Client: My target is mitochondrial 3-hydroxyisobutyryl-CoA hydrolase from Dictyostelia. Where does my 66-residue minibinder sit on it?

Target: MDRLLTISNHIGKNIRQFSTSTEEVLFEKKGKCLKVLLNRPKALNALNPNMVKILTPKYLEMKTKKDGEGVIVMKGAGEKAFCAGGDIRAIYDYKQLNEEQKSKTNDIGDLFFREEYILNNLIGTNPIAQVSIYNGFAMGGGIGLSVHGKFRVATENTVFAMPETGIGFFCDVGGSYFLPRLPNNYGMYLALTGSKLKGNNVYLAGVATHFVSNEHIQALEKEIEECENPTSQTINSILTKYHDKSKSTSNEYNDNLGDIERIFGKNSVKEIFEQLELLENSEWAKQTLKTLKSVSPSSLMVVFEQMKQGAKLPSLAKCLEMEFRISQHFLEKPDFFEGVRALLVDKDKNPKWLPPSIDQIDQTLVNSYFKPLSNNKELKF

Starting binder: SFDDWSRDDWYDWVDDTDEENYDALRFVLDVLLSDDDDDLDDGDLDDMDIEELADGFYGAFDDNNQ

Here is the predicted structure of the unmutated complex.
């Protein structure tokens, strides 16, 4: 706690100091608007523990505010990404340490996910409005910084994905809350396949609340900055004025919507596979099945259960408590580390999943990912 | 729009990225190419240099400009 207060004090002073290279999150206050800039553009603004430590005190300060007493505008630095995930390599590297090295190093698998999920909940329970502008790649951990806020703006450059099953993980950061609440069983589809959404399709699927052409983003930001009474209602009115209604027609989102709704509404991963196999004349179904057969089978089975349970949980906080359990159990099993190895370390893109197919995964293995942790290790809100 | 970026624009962007940050680029590129059969030879990605990363990103957005 004392280290967090020290870091918070340095961050507060950095609003007056524009260092070009040392601060990974920048803040600028304009009237009642706090502009938050994710500032690791060379790493596509990927979320790391330091960024979480910088952000968290700002959101803690806001807990006593009321609607209209401020507004947050969050963007990524550079022109390519809002935030393209988290620092999964660091978790892999920690796992490789010997026992002496581990005794001198904090367990970032516990600390990073714990602190990140606390921040996700602070964002989702913030009394003042947040506008997250998806100015490029918005993926994984970047979604946890944004989707739980009241407003998310997609542009023609936005690429959304929750691709965690492909690296042997699961859709964390509140994925249990927002994904099962998307219409048309689209959240289950996105969670299992890791499929990307581009541009206005991010709005059509319900991940973004508005679609604003990139050429109008600066004007939108300026109008929010100048808003004297930035209630959620007023901010919504501003966003709606900039929303490009011409993008409300048929798009890639609609191309397979009926099949997605039917197939990803089935009661098991096995039934989903069977239904995709029956669509012999659908290139979408063939590609979707190929994708599902390439990702971690354990991740598929756990994420399916995660979505079902998340749909029934009463709050983001309860979803994050469940997700923290799941995360810690993934760190005791092989597939996450194999996924990171195959993609980032050895780069062979040929992960060897264990077990290698859904047919070898029983309910006991699935349930093991949801088991309580010891009392002193649970995340509690 | 990313669809308007030339190969040189993507090359300049990747070239400005230090090798220690290529993990983020590889992660995003894997997502972008997940639908594609053959934009890159998977064996060639093992020691990707700046040109191969840039070609991957260019290809991912050029195909979407159809």
């Amino acid at each position: 706690m004392d280290r967090l207060l020290t870091i918070s004090n340095h961050i507060g002073k950095n609003i007056r100091q524009f260092s070009t290279s040392t601060e990974e999150v920048l803040f600028e206050k304009k009237g009642k608007c706090l502009k938050v800039l994710l500032n690791r553009p060379k790493a596509l603004n990927a979320l790391n523990p330091n960024m979480v430590k910088i952000l968290t005190p700002k959101y803690l300060e806001m807990k006593t505010k009321k609607d209209g007493e401020g507004v947050i505008v969050m963007k990524g630095a550079g022109e390519k990404a809002f935030c393209a995930g988290g620092d999964i390599r660091a978790i892999y590297d920690y796992k490789q340490l010997n026992e002496e090295q581990k005794s001198k190093t904090n367990d970032i698998g516990d600390l990073f996910f714990r602190e990140e999920y606390i921040l996700n909940n602070l964002i989702g329970t913030n009394p003042i409005a947040q506008v997250s502008i998806y100015n490029g790649f918005a993926m994984g951990g970047g979604i946890g910084l944004s989707v739980h806020g009241k407003f998310r703006v997609a542009t023609e450059n936005t690429v959304f994905a929750m691709p965690e099953t492909g690296i042997g993980f699961f859709c964390d950061v509140g994925g249990s809350y927002f994904l099962p609440r998307l219409p048309n069983n689209y959240g289950m589809y996105l969670a299992l396949t890791g499929s990307k959404l581009k541009g206005n399709n991010v709005y059509l699927a319900g991940v973004a609340t508005h679609f604003v052409s990139n050429e109008h983003i600066q004007a939108l930001e300026k109008e929010i900055e100048e808003c004297e009474n930035p209630t959620s209602q007023t901010i919504n009115s501003i966003l709606t004025k900039y929303h490009d209604k011409s993008k409300s027609t048929s798009n890639e989102y609609n191309d397979n919507l009926g099949d997605i709704e039917r197939i990803f509404g089935k009661n098991s991963v096995k039934e989903i596979f069977e239904q995709l196999e029956l669509l012999e004349n659908s290139e979408w179904a063939k590609q979707t099945l190929k994708t599902l057969k390439s990702v971690s089978p354990s991740s598929l089975m756990v994420v399916f259960e995660q979505m079902k349970q998340g749909a029934k949980l009463p709050s983001l906080a309860k979803c994050l408590e469940m997700e923290f359990r799941i995360s810690q159990h993934f760190l005791e099993k092989p597939d996450f580390f194999e996924g990171v190895r195959a993609l980032l370390v050895d780069k062979d893109k040929n992960p060897k999943w264990l077990p290698p197919s859904i047919d070898q995964i029983d309910q006991t293995l699935v349930n093991s990912y949801f088991k309580p942790l010891s009392n002193n290790k649970e995340l509690k809100f | 729009s990313f669809d308007d970026w030339s190969r040189d624009d993507w090359y300049d962007w990747v070239d400005d990225t230090d090798e220690e940050n290529y993990d983020a680029l590889r992660f995003v590129l894997d997502v972008l190419l997940s639908d594609d059969d053959d934009d890159l030879d998977d064996g060639d990605l093992d020691d990707m240099d700046i040109e191969e990363l840039a070609d991957g990103f260019y290809g991912a957005f050029d195909d979407n400009n159809q």

Consultant: On a hydrophobic patch formed by target Leu44, Phe137, Met139 and Pro163, bordered by lysines and Arg89. All structures and outcomes here are computational predictions, unconfirmed by experiment. Each design is compared with the best so far, the incumbent.

Client: What do the binder mutations Asp23→Ile and Asn64→Arg do?

Consultant: The design ranks far lower, with no reliable placement. Isoleucine in helix 2 cannot keep Asp23's salt bridge to target Arg89, and arginine in helix 4 brings positive charge where Asn64 hydrogen-bonds to target Lys198. Either could hurt.

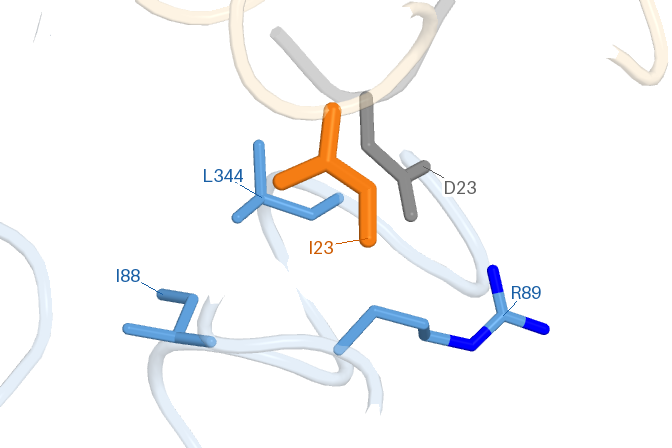
Asp23→Ile near target Arg89 and Leu344, with the old side chain gray, the new orange and target residues blue. These views use one predicted model apiece and draw its polar contacts as dashes; the description keeps to bonds found in a majority of the models.

Client: And Phe2→Leu, Val28→His and Phe57→Leu?

Consultant: Together they are predicted to be strongly deleterious. All three original residues touch target Phe137. The new contacts are uncertain, but losing two phenyl rings and adding polar histidine probably spoils that hydrophobic cluster.

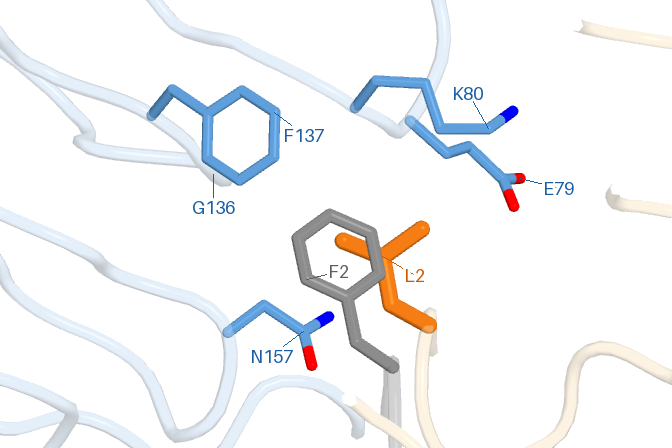
Phe2→Leu near target Lys80, Gly136 and Phe137.

Client: Leu25→Ala with Asp37→Glu?

Consultant: This ranks much lower and cannot be placed confidently. Alanine may lose Leu25's contact with target Leu44, while glutamate keeps the charge but may misalign loop residue Asp37's salt bridge to target Lys290.

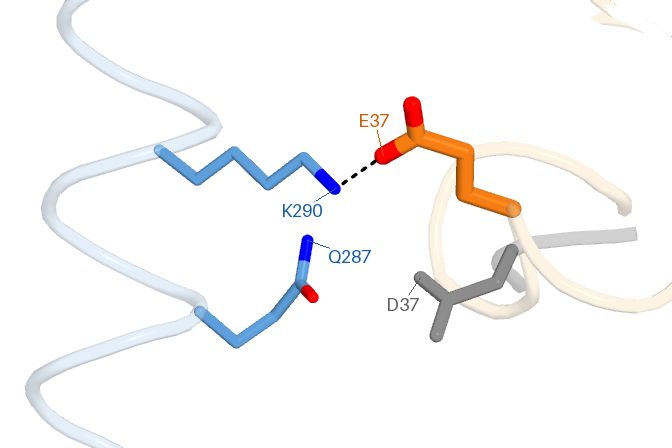
Asp37→Glu beside target Gln287 and Lys290.

Client: How about Asp18→Ser and Phe27→Leu?

Consultant: The ranking drops sharply, leaving the geometry unresolved. Asp18 only grazes target Lys42, whereas Phe27 rests against target Met139 and Pro163. That makes the lost ring the likelier cause, though it isn't tested alone.

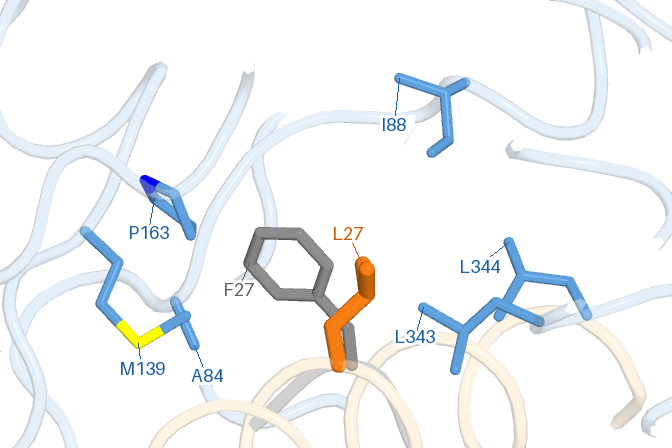
Phe27→Leu near target Met139 and Pro163.

Client: Asp23→Lys, Ala24→Trp and Phe27→Val?

Consultant: Strongly deleterious in the prediction, with no dependable pose. Lysine could repel target Arg89, tryptophan could crowd alanine's spot against target Ala43 and Leu44, and valine lacks Phe27's reach.

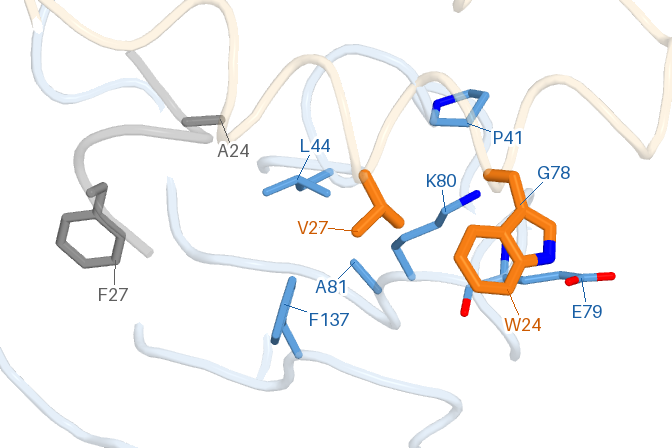
Phe27→Val and Ala24→Trp overlaid on the incumbent's pose, with target Leu44, Lys80 and Phe137.

Client: What about Leu45→Glu and Asp46→Ala, in a loop?

Consultant: They rank far lower. Leu45 lies against target Lys349, while Asp46 merely brushes target Asp346 and Lys347. No clear arrangement emerges, but nonpolar contact with the lysine's hydrocarbon stem may matter more here than opposite charge.

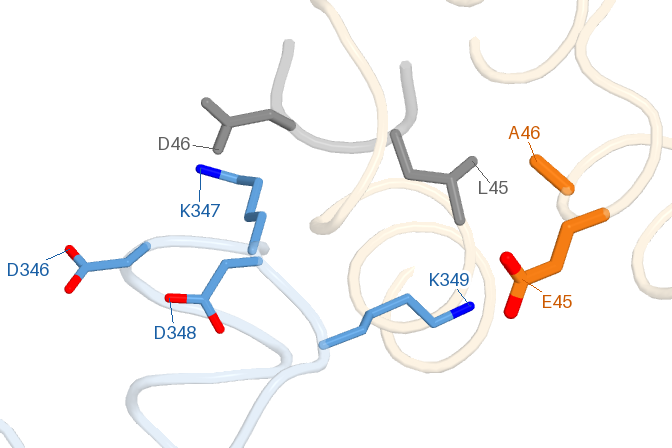
Leu45→Glu and Asp46→Ala overlaid on the incumbent's pose, near target Lys347 and Lys349.

Client: Ala24→Leu with Phe57→Tyr?

Consultant: This pair is predicted to be highly deleterious, and its contacts are unknown. Leucine may fit poorly against target Ala43 and Leu44, or tyrosine may bury a hydroxyl near target Phe137.

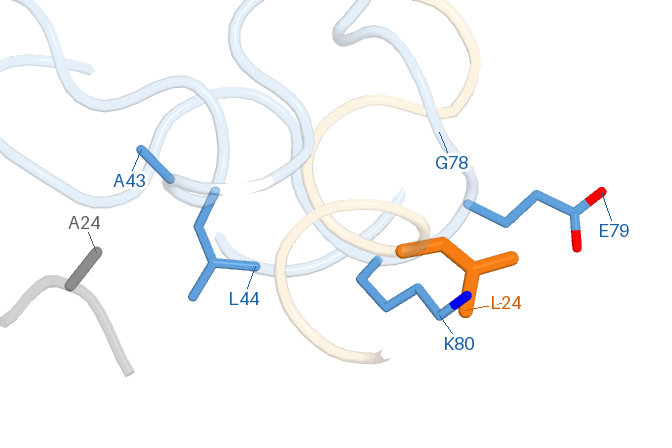
Ala24→Leu overlaid on the incumbent's pose, beside target Ala43 and Leu44.

Client: Trp13→Met and Asn64→Asp?

Consultant: The design falls far below the incumbent, without a trustworthy pose. Trp13, in helix 1, covers target Leu44 and Lys80, and flexible methionine may replace its ring poorly. Aspartate could complement target Lys198, but its separate effect is unknown.

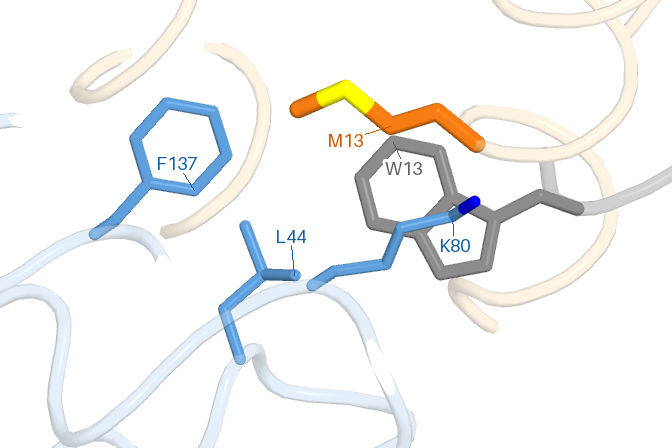
Trp13→Met near target Leu44, Lys80 and Phe137.

Client: Trp13→Glu, Asp23→Trp and Leu32→Tyr?

Consultant: These rank much lower, with placement uncertain. They remove the ring on target Leu44 and the charge paired with target Arg89, and enlarge a residue touching target Phe137. Any could contribute.

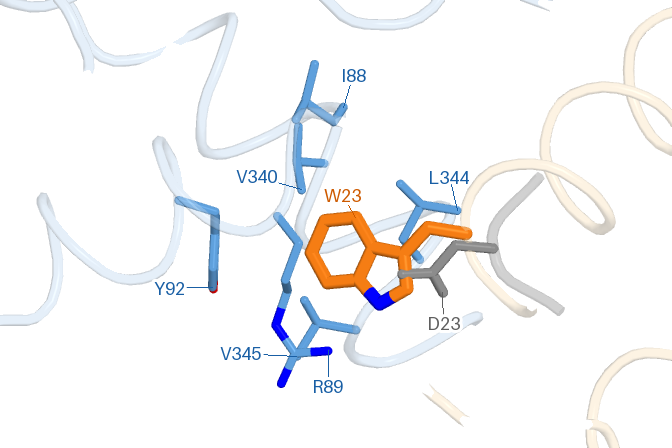
Asp23→Trp near target Arg89, Tyr92 and Leu344.

Client: Leu32→Phe and Leu45→Met?

Consultant: A large deleterious effect is predicted. The leucines contact target Phe137 and Lys349, respectively. Both replacements remain hydrophobic, suggesting that shape matters, though there is no reliable structure to show how.

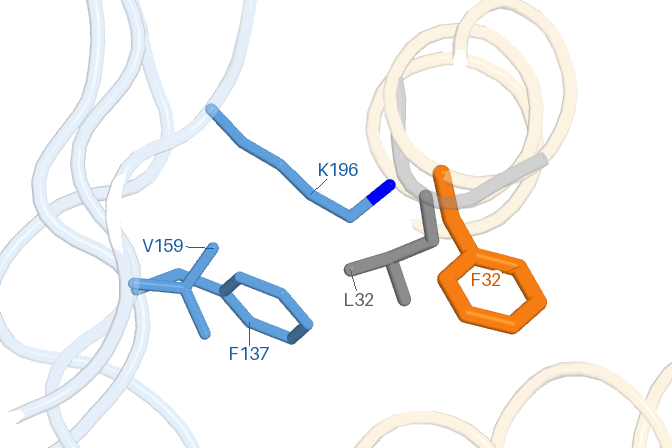
Leu32→Phe near target Phe137, Val159 and Lys196.

Client: Thr17→Val and Leu45→Trp?

Consultant: The pair is predicted to be beneficial and gives the new incumbent. Loop residue Val17 packs against target Lys42, which threonine hardly reaches. Trp45 keeps the contact with target Lys349, adds target Leu343 and Lys347, and hydrogen-bonds to Leu343's backbone. Its broad ring and NH donor plausibly help, though either mutation could contribute.

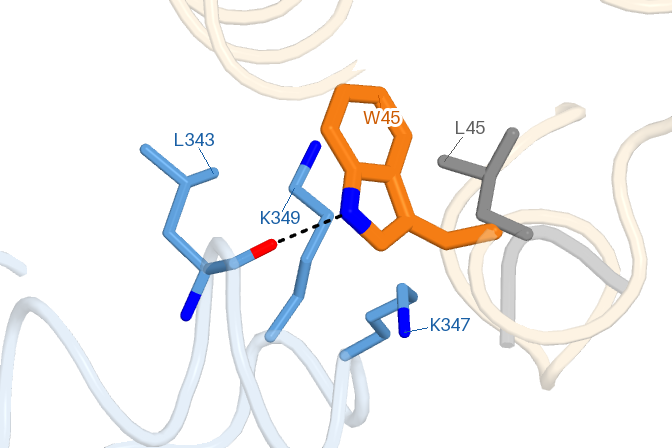
Leu45→Trp with target Leu343, Lys347 and Lys349.

Client: Ala24→Ile, Val28→Ile and Gly43→Leu?

Consultant: This design ranks higher, so all three carry forward. Ile24 retains target Ala43 and Leu44. Ile28 keeps target Phe137 and Met139 and trades Leu44 for Ala84. Binder position 43 makes no consistent target contact either way. Elsewhere, binder Asp16 gains a salt bridge to target Lys42, while binder Phe2 and Trp5 leave target Lys80. The isoleucines may fill the patch more completely.

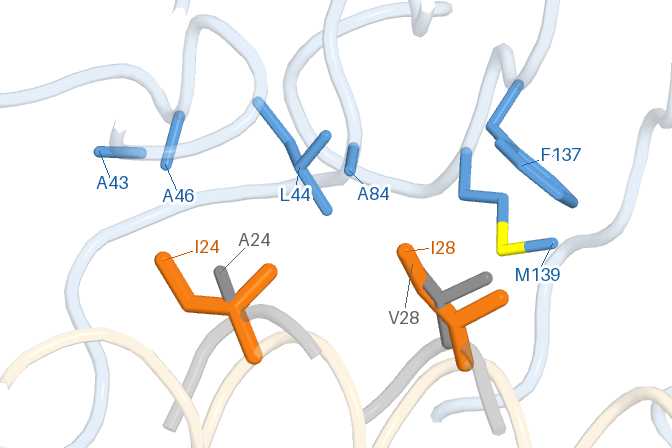
Val28→Ile and Ala24→Ile among target Leu44, Ala84, Phe137 and Met139.

Client: Trp13→Phe and Arg26→Tyr?

Consultant: They rank higher, and both join the incumbent. Phe13 preserves tryptophan's contacts with target Leu44, Lys80 and Phe137. Tyr26 lies against target Lys347 as arginine does, but without the positive charge, so relief of repulsion is one possible explanation.

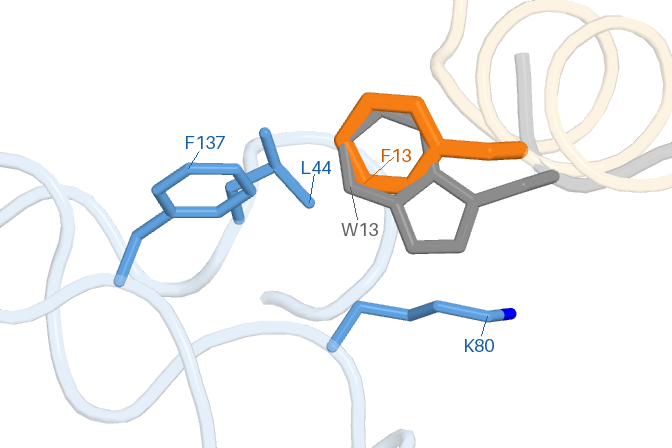
Trp13→Phe beside target Leu44, Lys80 and Phe137.

Client: Phe13→Glu and Phe27→Ile?

Consultant: They are predicted to be severely deleterious, so the incumbent stays. The variant has no convincing pose, perhaps because it loses the rings that lie on target Leu44, Phe137 and Pro163.

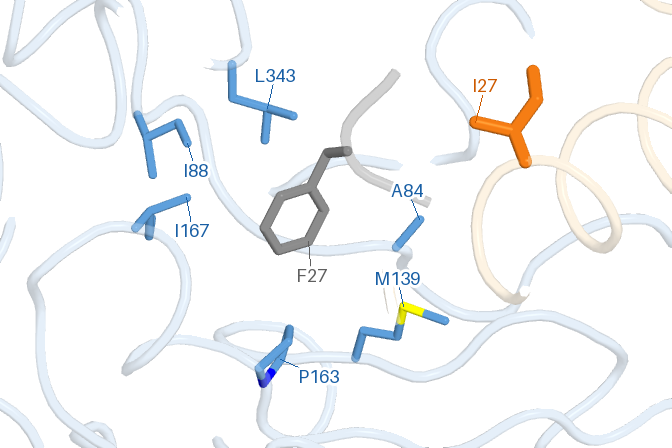
Phe27→Ile overlaid on the incumbent's pose, near target Met139 and Pro163.

Client: Ile28→Ala and Val31→Glu?

Consultant: That design ranks far lower and is dropped. Its contacts are unresolved, but alanine probably leaves a gap at target Ala84 and Phe137, while glutamate would bury charge where valine meets target Met139 and Pro163.

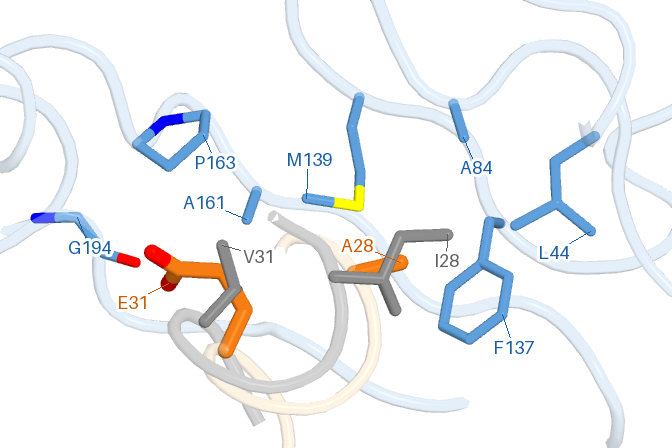
Val31→Glu and Ile28→Ala among target Ala84, Phe137, Met139 and Pro163.

Client: Which design is best overall?

Consultant: The one carrying Trp13→Phe, Thr17→Val, Ala24→Ile, Arg26→Tyr, Val28→Ile, Gly43→Leu and Leu45→Trp. It ranks far higher than the start, with a confidently predicted interface.

Its sequence: SFDDWSRDDWYDFVDDVDEENYDILYFILDVLLSDDDDDLDDLDWDDMDIEELADGFYGAFDDNNQ

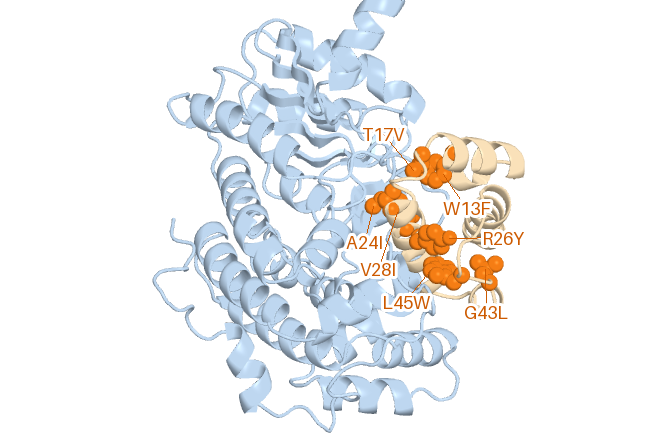
The final complex, with the target pale blue, the binder pale orange and mutated side chains as orange spheres.

Client: So what does this target want?

Consultant: The predictions favor a hydrophobic face on binder helix 2: aliphatic Ile24, Ile28, Val31 and Leu32 with aromatic Phe27, covering target Leu44, Ala84, Phe137, Met139 and Pro163. Binder Phe2, Phe13 and Phe61 add rings around target Phe137, while Trp45 supplies packing and a hydrogen bond at target Leu343.

At the rim, the favored design pairs its acidic Asp23, Asp30 and Asp35 with target Arg89, Lys349 and Lys196, respectively, and keeps position 26 uncharged.

The predictions disfavor designs that put charge into the hydrophobic face, lose the rings at binder positions 13 or 27, replace Asp23, or make Leu32 aromatic. Hydrophobicity alone is no guarantee: position 24 takes isoleucine in a higher-ranked design, but leucine or tryptophan in much lower ones. Because every design combines mutations, these single-position preferences remain inferences.